# Designing a nanobody against ferredoxin

Target, a ferredoxin from Bacteria candidate phyla: MDTEKIKIGKLMIDRNLCIGAASCIAVAPSTFELDPDNKAVLRRKAMPPTSDATARADLEDQGVDDEMLLLAAKSCPTQAIIVYDEEGKQIYP

Starting nanobody, numbered sequentially along the chain: EVQLVESGGGVVQPGGSLRLSCVASRIIDSLLLMAWYRQTPGNQRDWLATIIIRDITFYADSVKGRFTVSRDNAKNTVYLQMNSLRPEDTALYYCRDMLYDYWGQGTLVTVSS

Modelled complex:
Amino acid sequence: MDTEKIKIGKLMIDRNLCIGAASCIAVAPSTFELDPDNKAVLRRKAMPPTSDATARADLEDQGVDDEMLLLAAKSCPTQAIIVYDEEGKQIYP
Amino acid sequence: EVQLVESGGGVVQPGGSLRLSCVASRIIDSLLLMAWYRQTPGNQRDWLATIIIRDITFYADSVKGRFTVSRDNAKNTVYLQMNSLRPEDTALYYCRDMLYDYWGQGTLVTVSS
């Protein structure tokens, strides 16, 4: 049943937890990339990629499905991708 | 409630191969986000491999090139093919559904001469 849908407001990456598994990049390649330290970072419109909290509206690809972004976060074996809703509440992990 | 059941563990000599299976106790149409971990006594579970949508796979450096994860949705099963086994691969092996955070009970692999 698809009646409950997550609305993501922002994402953040905890660099201390990230081990460079790259699964998030394969799930959502228009949103995630690896930096020179082999850490996942968020691709942003007209700004350098960052691990810092990034509003959904500032992400490079606005066409990516929130369900796919959540899937990318869940694919991280160390749960390094932190997901917040539109009200700023952490919804994953 | 879905329960995951691992099987295929056993005793094998160094250099040998085993294939582990992870079957869901109820039908899951896609097994969308599945992973294998292993654990030795007194340690945390170590991530080994993940399989996601469209059979895209990822591996920890310690097993890359030796282990292969695969999926058969018709059988509601995920596999871990383990080749070139070493004594340090001895562990309890778990599958995990990362979407819903379900774990199996594990299957023991022992690599010894």
């Amino acid at each position: 049943m698809d009646t409950e849908k997550i609305k993501i407001g922002k994402l953040m990456i905890d660099r201390n937890l990230c081990i460079g598994a790259a699964s998030c990049i394969a799930v959502a390649p228009s949103t995630f990339e690896l930096d020179p330290d082999n850490k996942a970072v968020l691709r942003r419109k007209a700004m350098p990629p960052t691990s810092d909290a990034t509003a959904r509206a500032d992400l490079e690809d606005q066409g990516v499905d929130d369900e796919m972004l959540l899937l990318a976060a869940k694919s991280c074996p160390t749960q390094a991708i932190i997901v917040y809703d539109e009200e700023g509440k952490q919804i994953y992990p | 409630e879905v329960q995951l059941v691992e099987s295929g563990g056993g005793v094998v000599q160094p250099g040998g191969s085993l294939r582990l299976s992870c079957v869901a106790s109820r039908i899951i149409d896609s097994l969308l986000l599945m992973a294998w971990y292993r654990q030795t006594p007194g340690n945390q579970r170590d991530w080994l491999a993940t399989i996601i949508i469209r059979d895209i796979t990822f591996y920890a450096d310690s097993v890359k090139g030796r282990f292969t994860v695969s999926r058969d949705n018709a059988k509601n099963t995920v596999y871990l093919q383990m080749n070139s086994l070493r004594p340090e691969d001895t562990a309890l092996y778990y599958c995990r559904d990362m979407l819903y955070d379900y774990w199996g009970q594990g299957t023991l692999v022992t690599v010894s001469s």

Every structure and binding effect here is a computational prediction, presumably a reasonable guess but never a measurement.

## L99M

Problem: What does methionine do in place of the nanobody's Leu99, in CDR3?

Solution: The predicted effect is neutral, and the starting design remains the reference. Neither version can be placed reliably on the target, so there are no contacts to compare.

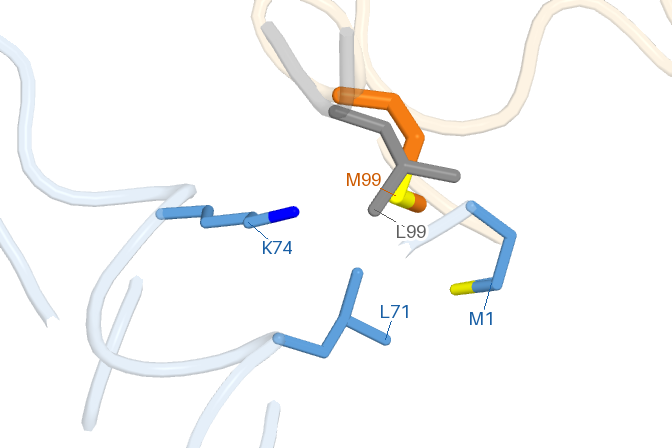
L99M near target Met1, Leu71 and Lys74, with the old side chain gray, the new one orange and target residues blue. These views use one predicted model apiece and draw its polar contacts as dashes; the discussion ignores those that don't recur across predictions.

## F58L

Problem: How does leucine compare with Phe58 in CDR2?

Solution: F58L is predicted to boost binding and becomes the reference. The nanobody now adopts a credible pose, with Leu58 against the target's helical Ser23. A smaller, more flexible hydrophobic side chain may fit here more easily than a rigid ring.

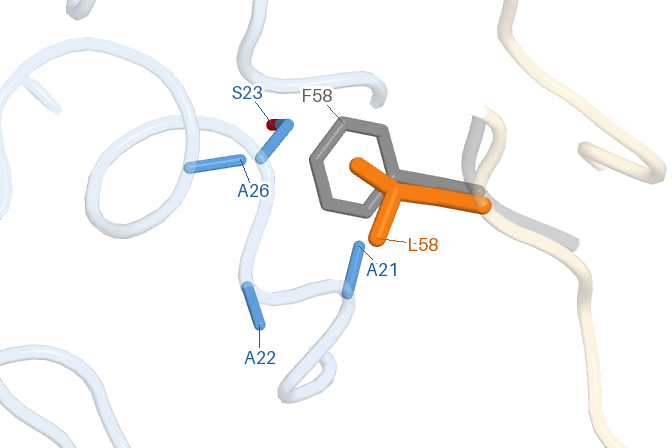
F58L beside target Ala21, Ala22, Ser23 and Ala26.

## L99M with Leu58

Problem: What does L99M do in this background?

Solution: It is predicted to be harmless but no help, so the reference stays. Both residues hydrogen-bond to target Lys74 through their backbone. Methionine also rests against that lysine, without evident benefit.

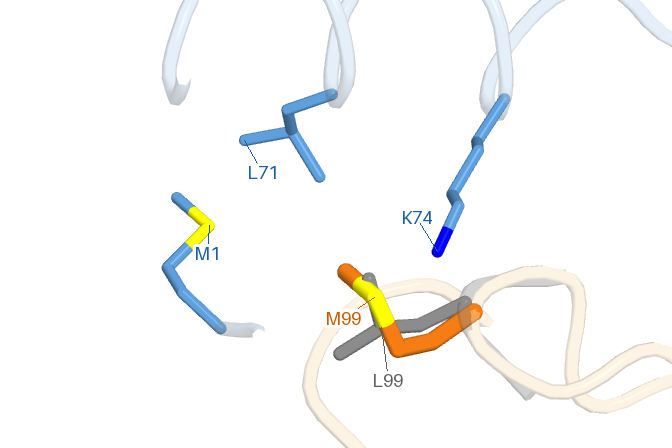
L99M beside target Met1, Leu71 and Lys74.

## R54N/M98L

Problem: What happens with asparagine at CDR2 position 54 and leucine at CDR3 position 98?

Solution: The variant comes out level in the prediction and is not kept. Neither Arg54 nor Asn54 consistently reaches the target. Leu98 retains methionine's contact with target Ser75 but loses the one with Pro77, apparently at little cost.

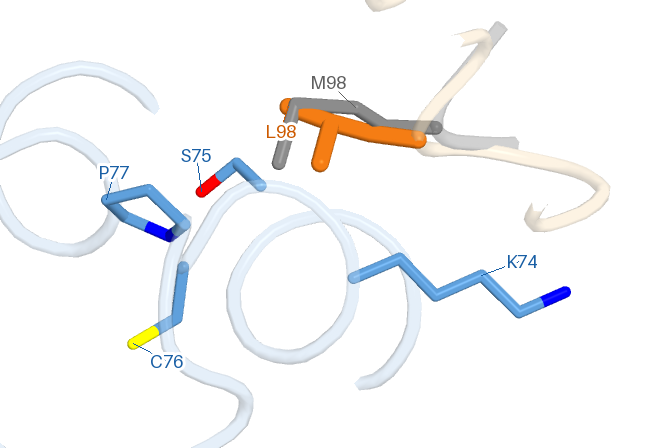
M98L beside target Lys74, Ser75, Cys76 and Pro77.

## L32Y/L99V

Problem: How does tyrosine at CDR1 position 32 fare alongside valine at 99?

Solution: The pair is predicted to diminish binding and is dropped. In the reference, Leu32 grazes target Leu71 and the Leu99 backbone bonds to target Lys74; the variant has no dependable pose. Tyrosine's bulk or valine's branching near the backbone could be responsible.

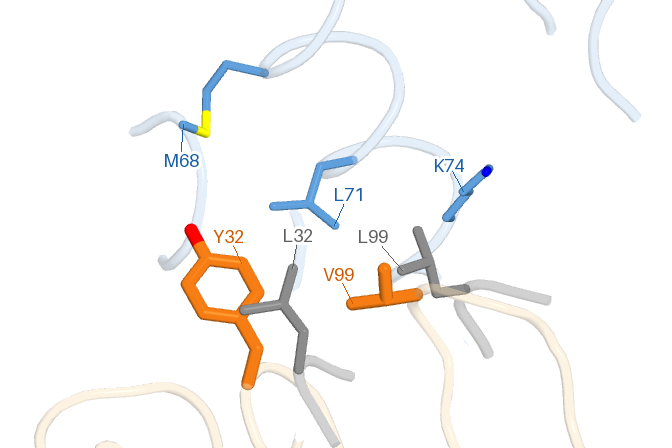
L32Y/L99V near target Met68, Leu71 and Lys74.

## I52V/I53P/L99M

Problem: What comes of combining two CDR2 changes with methionine at 99?

Solution: The predicted effect is positive, and all three changes enter the reference. Val52 nestles against target Val27, which Ile52 only brushed. Pro53 lightly meets target Leu71, whereas Ile53 had no lasting contact. Met99 also lies against Leu71 and keeps the backbone bond to Lys74. The hydrophobic surfaces seem better matched, though this variant cannot apportion the credit.

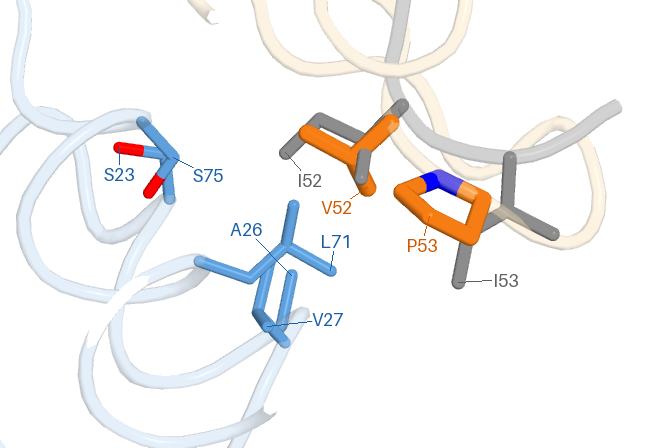
I52V/I53P near target Ser23, Ala26, Val27, Leu71 and Ser75.

## L33D/P53L/L58E

Problem: What do acidic residues at CDR1 position 33 and CDR2 position 58 do, together with leucine at 53?

Solution: The variant comes out far behind in the prediction and is discarded. Leu33 had covered target Leu71, Lys74 and Ser75, Leu58 had met Ala22 and Ser23, and Pro53 had skimmed Leu71. Now no reliable pose remains. Burying carboxylates against mostly uncharged surfaces is probably costly, but losing the proline may also matter.

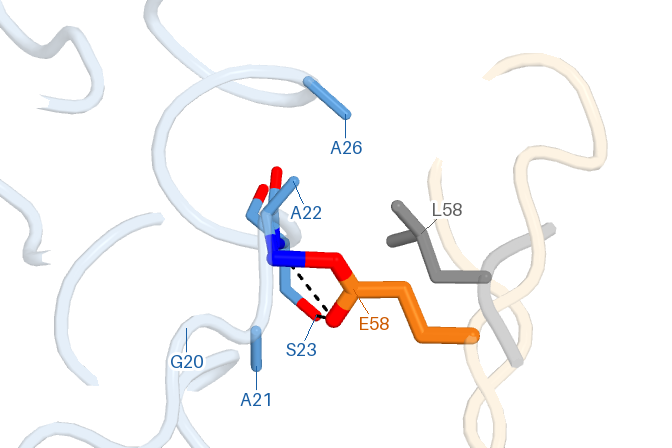
L58E beside target Gly20, Ala21, Ala22, Ser23 and Ala26.

## P53N

Problem: Can asparagine stand in for the nanobody's Pro53?

Solution: P53N is predicted to diminish binding sharply, so proline stays. Only a glancing contact with target Leu71 disappears, which hardly explains the size of the effect. Proline restricts the backbone and may hold CDR2 in a useful shape.

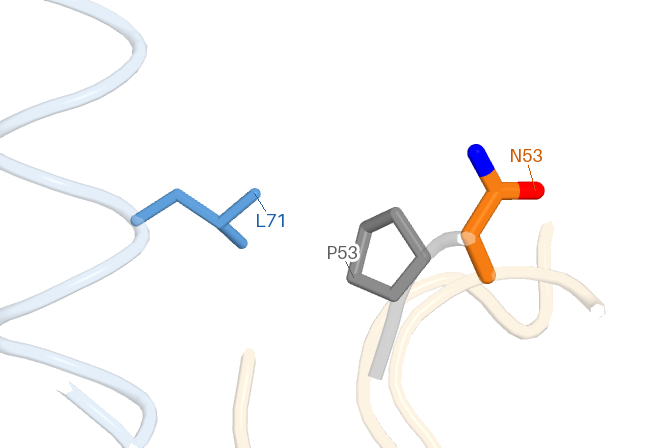
P53N near target Leu71.

## V52A/I56T

Problem: How does CDR2 respond to alanine at 52 and threonine at 56?

Solution: The predicted effect is strongly negative, and the reference is unchanged. Val52 and Ile56 had lain against target Val27 and Ala26, respectively; the variant's placement is uncertain. Both changes remove hydrophobic surface facing this helix, a plausible cause, although their separate costs are unknown.

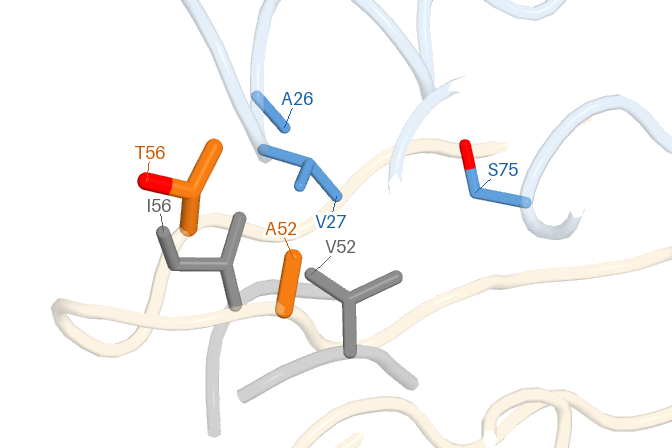
V52A/I56T near target Ala26, Val27 and Ser75.

## M99L

Problem: What happens when CDR3 position 99 returns to leucine?

Solution: Predicted binding is about the same, and the reference keeps Met99. Leucine gives up the contact with target Leu71 but preserves the backbone bond to Lys74. This suggests that the gain from I52V/I53P/L99M came mainly from CDR2.

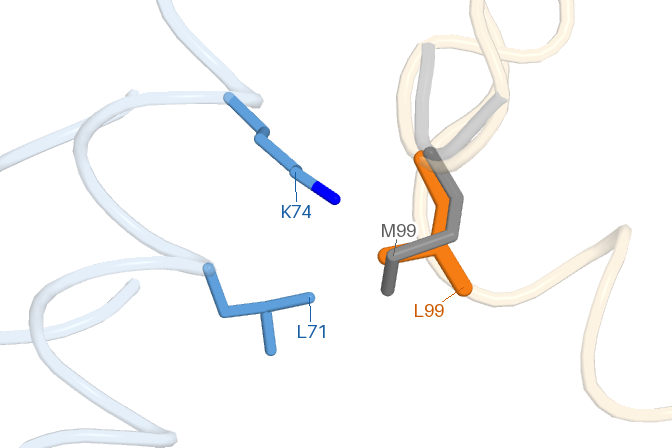
M99L beside target Leu71 and Lys74.

## L33I/V52L/R54G

Problem: What follows from two hydrophobic swaps plus glycine at CDR2 position 54?

Solution: The combination is predicted to be harmful and is set aside. Ile33 still meets target Leu71 and Ser75 but loses Lys74. Leu52 keeps the Val27 contact, while Gly54 lacks arginine's faint touch on Ala26.

Elsewhere, framework Tyr37 gains target Pro77, but Leu58 loses Ala22, Met98 loses Ser75, and Met99 loses its bond to Lys74. Such scattered effects suggest that the whole nanobody shifts, with no single change clearly to blame.

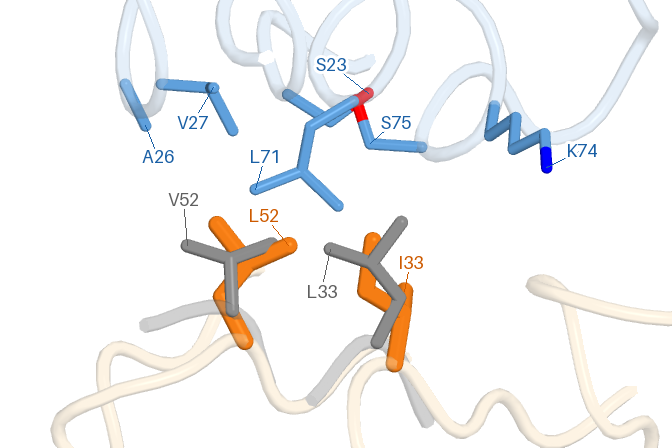
L33I/V52L near target Ser23, Ala26, Val27, Leu71, Lys74 and Ser75.

## M98H/D101Q

Problem: How do histidine at 98 and glutamine at 101 affect CDR3?

Solution: The variant comes out ahead in the prediction and becomes the reference. Met98 had rested on target Ser75 and Pro77. His98 keeps Ser75 and adds a hydrogen bond to the backbone of Lys74, which methionine's side chain cannot donate. Gln101 bonds to target Tyr92, replacing aspartate's marginal contact with Gln79.

Meanwhile, nanobody Tyr37 gains target Pro77, and Met99 loses its backbone bond to Lys74. From this variant alone, either change could explain the gain.

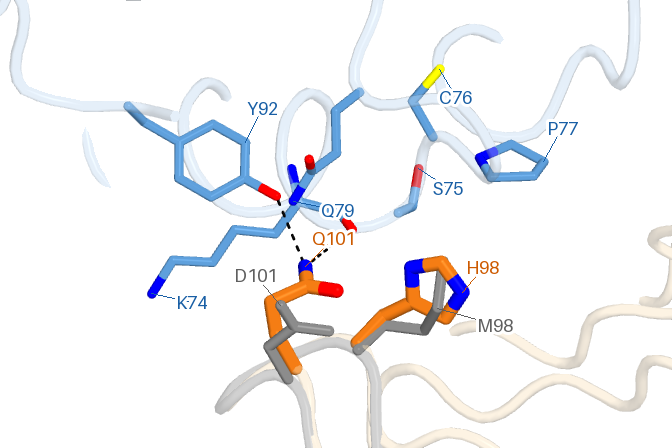
M98H/D101Q near target Lys74, Ser75, Cys76, Pro77, Gln79 and Tyr92.

## R96Q

Problem: Can glutamine replace Arg96 in CDR3?

Solution: R96Q is predicted to be very harmful, so arginine stays. Arg96 had hydrogen-bonded to the backbone of target Pro77, and without it the pose becomes unreliable. Glutamine can also donate hydrogen bonds, but it may lack the necessary reach or positive charge.

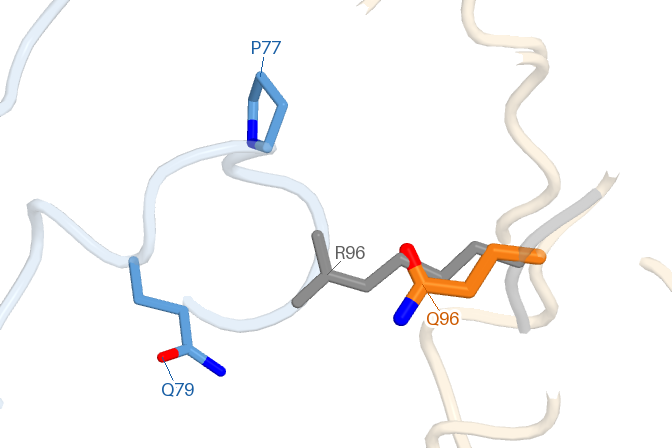
R96Q near target Pro77 and Gln79.

## H98L

Problem: How does leucine compare with histidine at CDR3 position 98?

Solution: Leucine falls far behind in the prediction and is not adopted. His98 had bonded to the target's Lys74 backbone and touched Ser75; the variant finds no convincing pose. Leucine was tolerated in R54N/M98L, but there it replaced another nonpolar residue. Here it removes a hydrogen bond on which this design seems to rely.

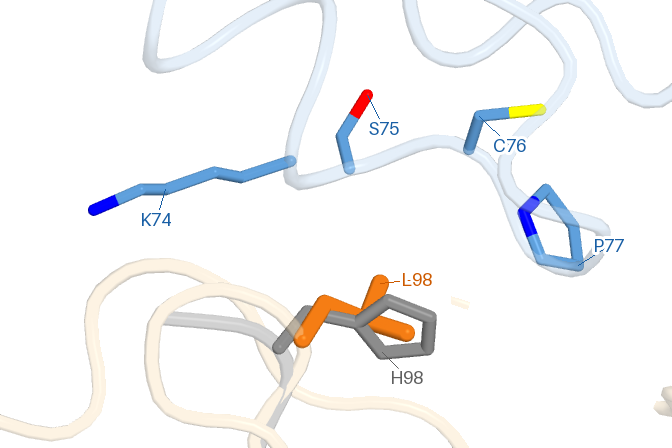
H98L, laid onto the earlier design's pose, near target Lys74, Ser75, Cys76 and Pro77.

## L32F/T50Y/V52E

Problem: What do aromatic rings at 32 in CDR1 and 50 in CDR2 do, together with glutamate at 52?

Solution: The predicted effect is strongly negative, and none is kept. Leu32 had no regular partner, Thr50 just reached target Ser23, and Val52 sat against Val27. The variant cannot be placed with confidence. A charge facing Val27 or crowding by tyrosine could explain this, and Phe32 may contribute.

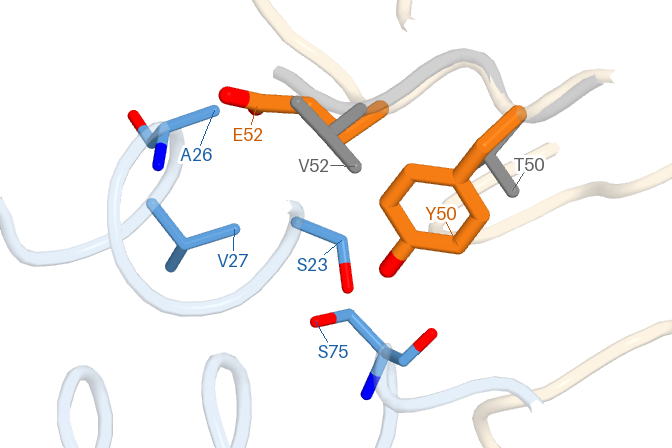
T50Y/V52E, laid onto the earlier design's pose, near target Ser23, Ala26, Val27 and Ser75.

## Q101D

Problem: What happens when CDR3 position 101 returns to aspartate?

Solution: Q101D is predicted to be helpful and joins the reference. The bond to target Tyr92 gives way to a light touch on Gln79, while Met99 regains its backbone bond to Lys74. Aspartate may let CDR3 sit more favorably. With position 101 restored and the design better still, the earlier gain can be credited to M98H.

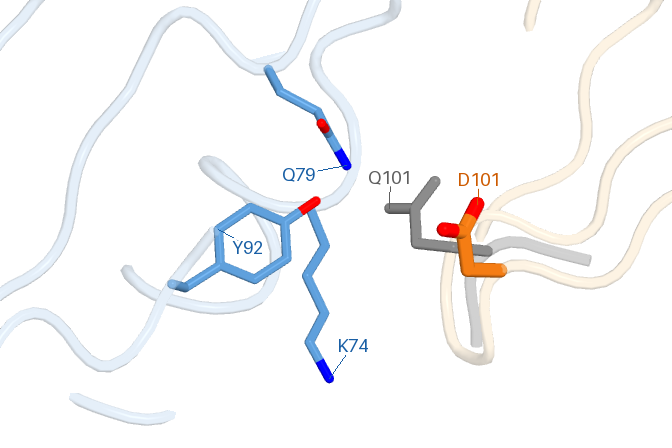
Q101D near target Lys74, Gln79 and Tyr92.

## V52W

Problem: How does tryptophan fare at CDR2 position 52?

Solution: It is predicted to diminish binding greatly, so valine stays. The snug contact with target Val27 is replaced by an uncertain pose. Tryptophan is hydrophobic too, but its double ring is probably too large for this space.

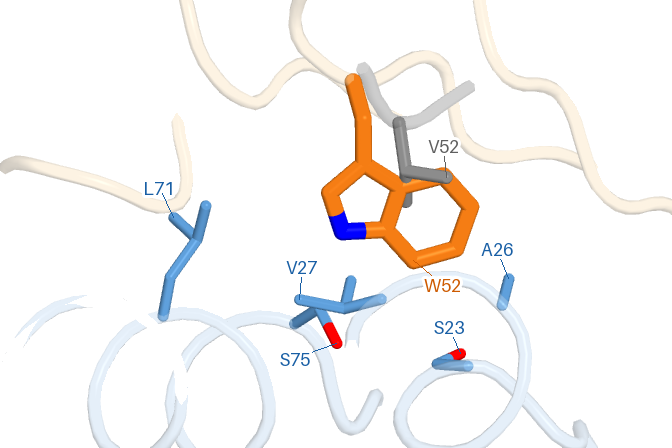
V52W near target Ser23, Ala26, Val27, Leu71 and Ser75.

## L58F

Problem: What does the original Phe58 do in the current CDR2?

Solution: The variant comes out far behind in the prediction, and Leu58 is retained. Leucine had fitted against target Ala22 and Ser23; with phenylalanine, no trustworthy pose is found. This mirrors F58L and suggests that the ring fits poorly in both backgrounds.

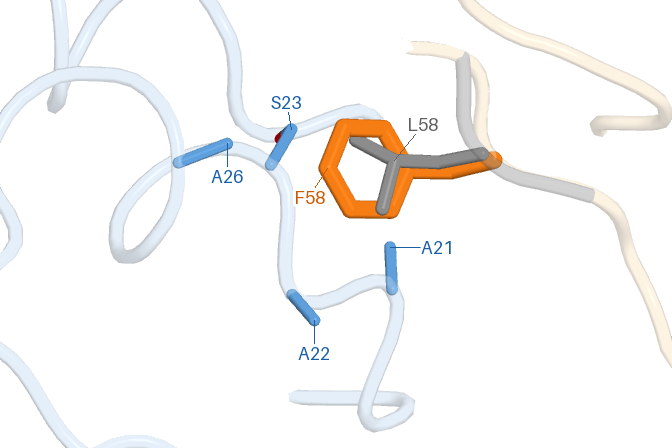
L58F beside target Ala21, Ala22, Ser23 and Ala26.

## The resulting design

The best design carries I52V/I53P/F58L/M98H/L99M. It comes out far ahead of the start in the prediction, with a confidently modelled interface.

Its sequence is: EVQLVESGGGVVQPGGSLRLSCVASRIIDSLLLMAWYRQTPGNQRDWLATIVPRDITLYADSVKGRFTVSRDNAKNTVYLQMNSLRPEDTALYYCRDHMYDYWGQGTLVTVSS

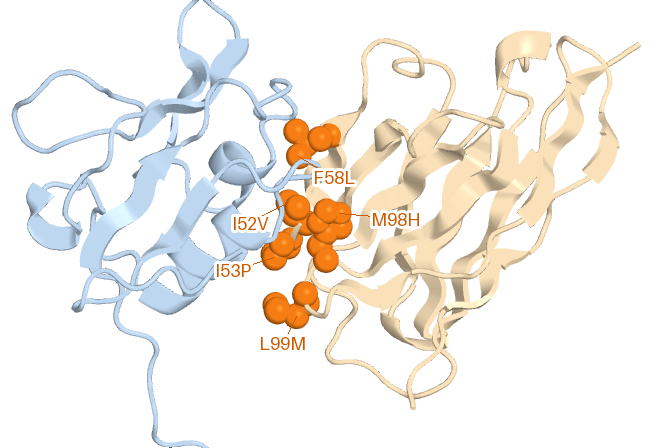
The whole final complex, with the target pale blue, the nanobody pale orange and side chains that differ from the start as orange spheres.

## What this target wants from a binder

The predictions favor modestly sized hydrophobic side chains against the target's Ala22 to Val27 stretch. Nanobody Val52 meets Val27, Ile56 meets Ala26, and Leu58 meets Ala22 and Ser23. Proline is preferred to asparagine at 53, perhaps for loop shape.

Nearby, nanobody Leu33 covers target Leu71, Lys74 and Ser75. Framework aromatics complete the modelled surface, with Tyr37 on target Pro77 and Trp47 on Ile19, Ala21 and Pro77, though neither was varied.

In CDR3, the predictions favor hydrogen bonds around target Lys74, from His98 to its backbone and from the backbone of residue 99, where methionine and leucine do about equally well. Aspartate is preferred to glutamine at 101. Arg96 is also worth keeping, although its bond to target Pro77 is not among the final model's main contacts.

The clearest things to avoid, according to the predictions, are tryptophan at 52, phenylalanine at 58, asparagine at 53, glutamine at 96 and leucine in place of His98. Acidic residues at 33, 52 or 58 and trimmed side chains at 52 and 56 also look unfavorable, but that evidence comes only from combined changes.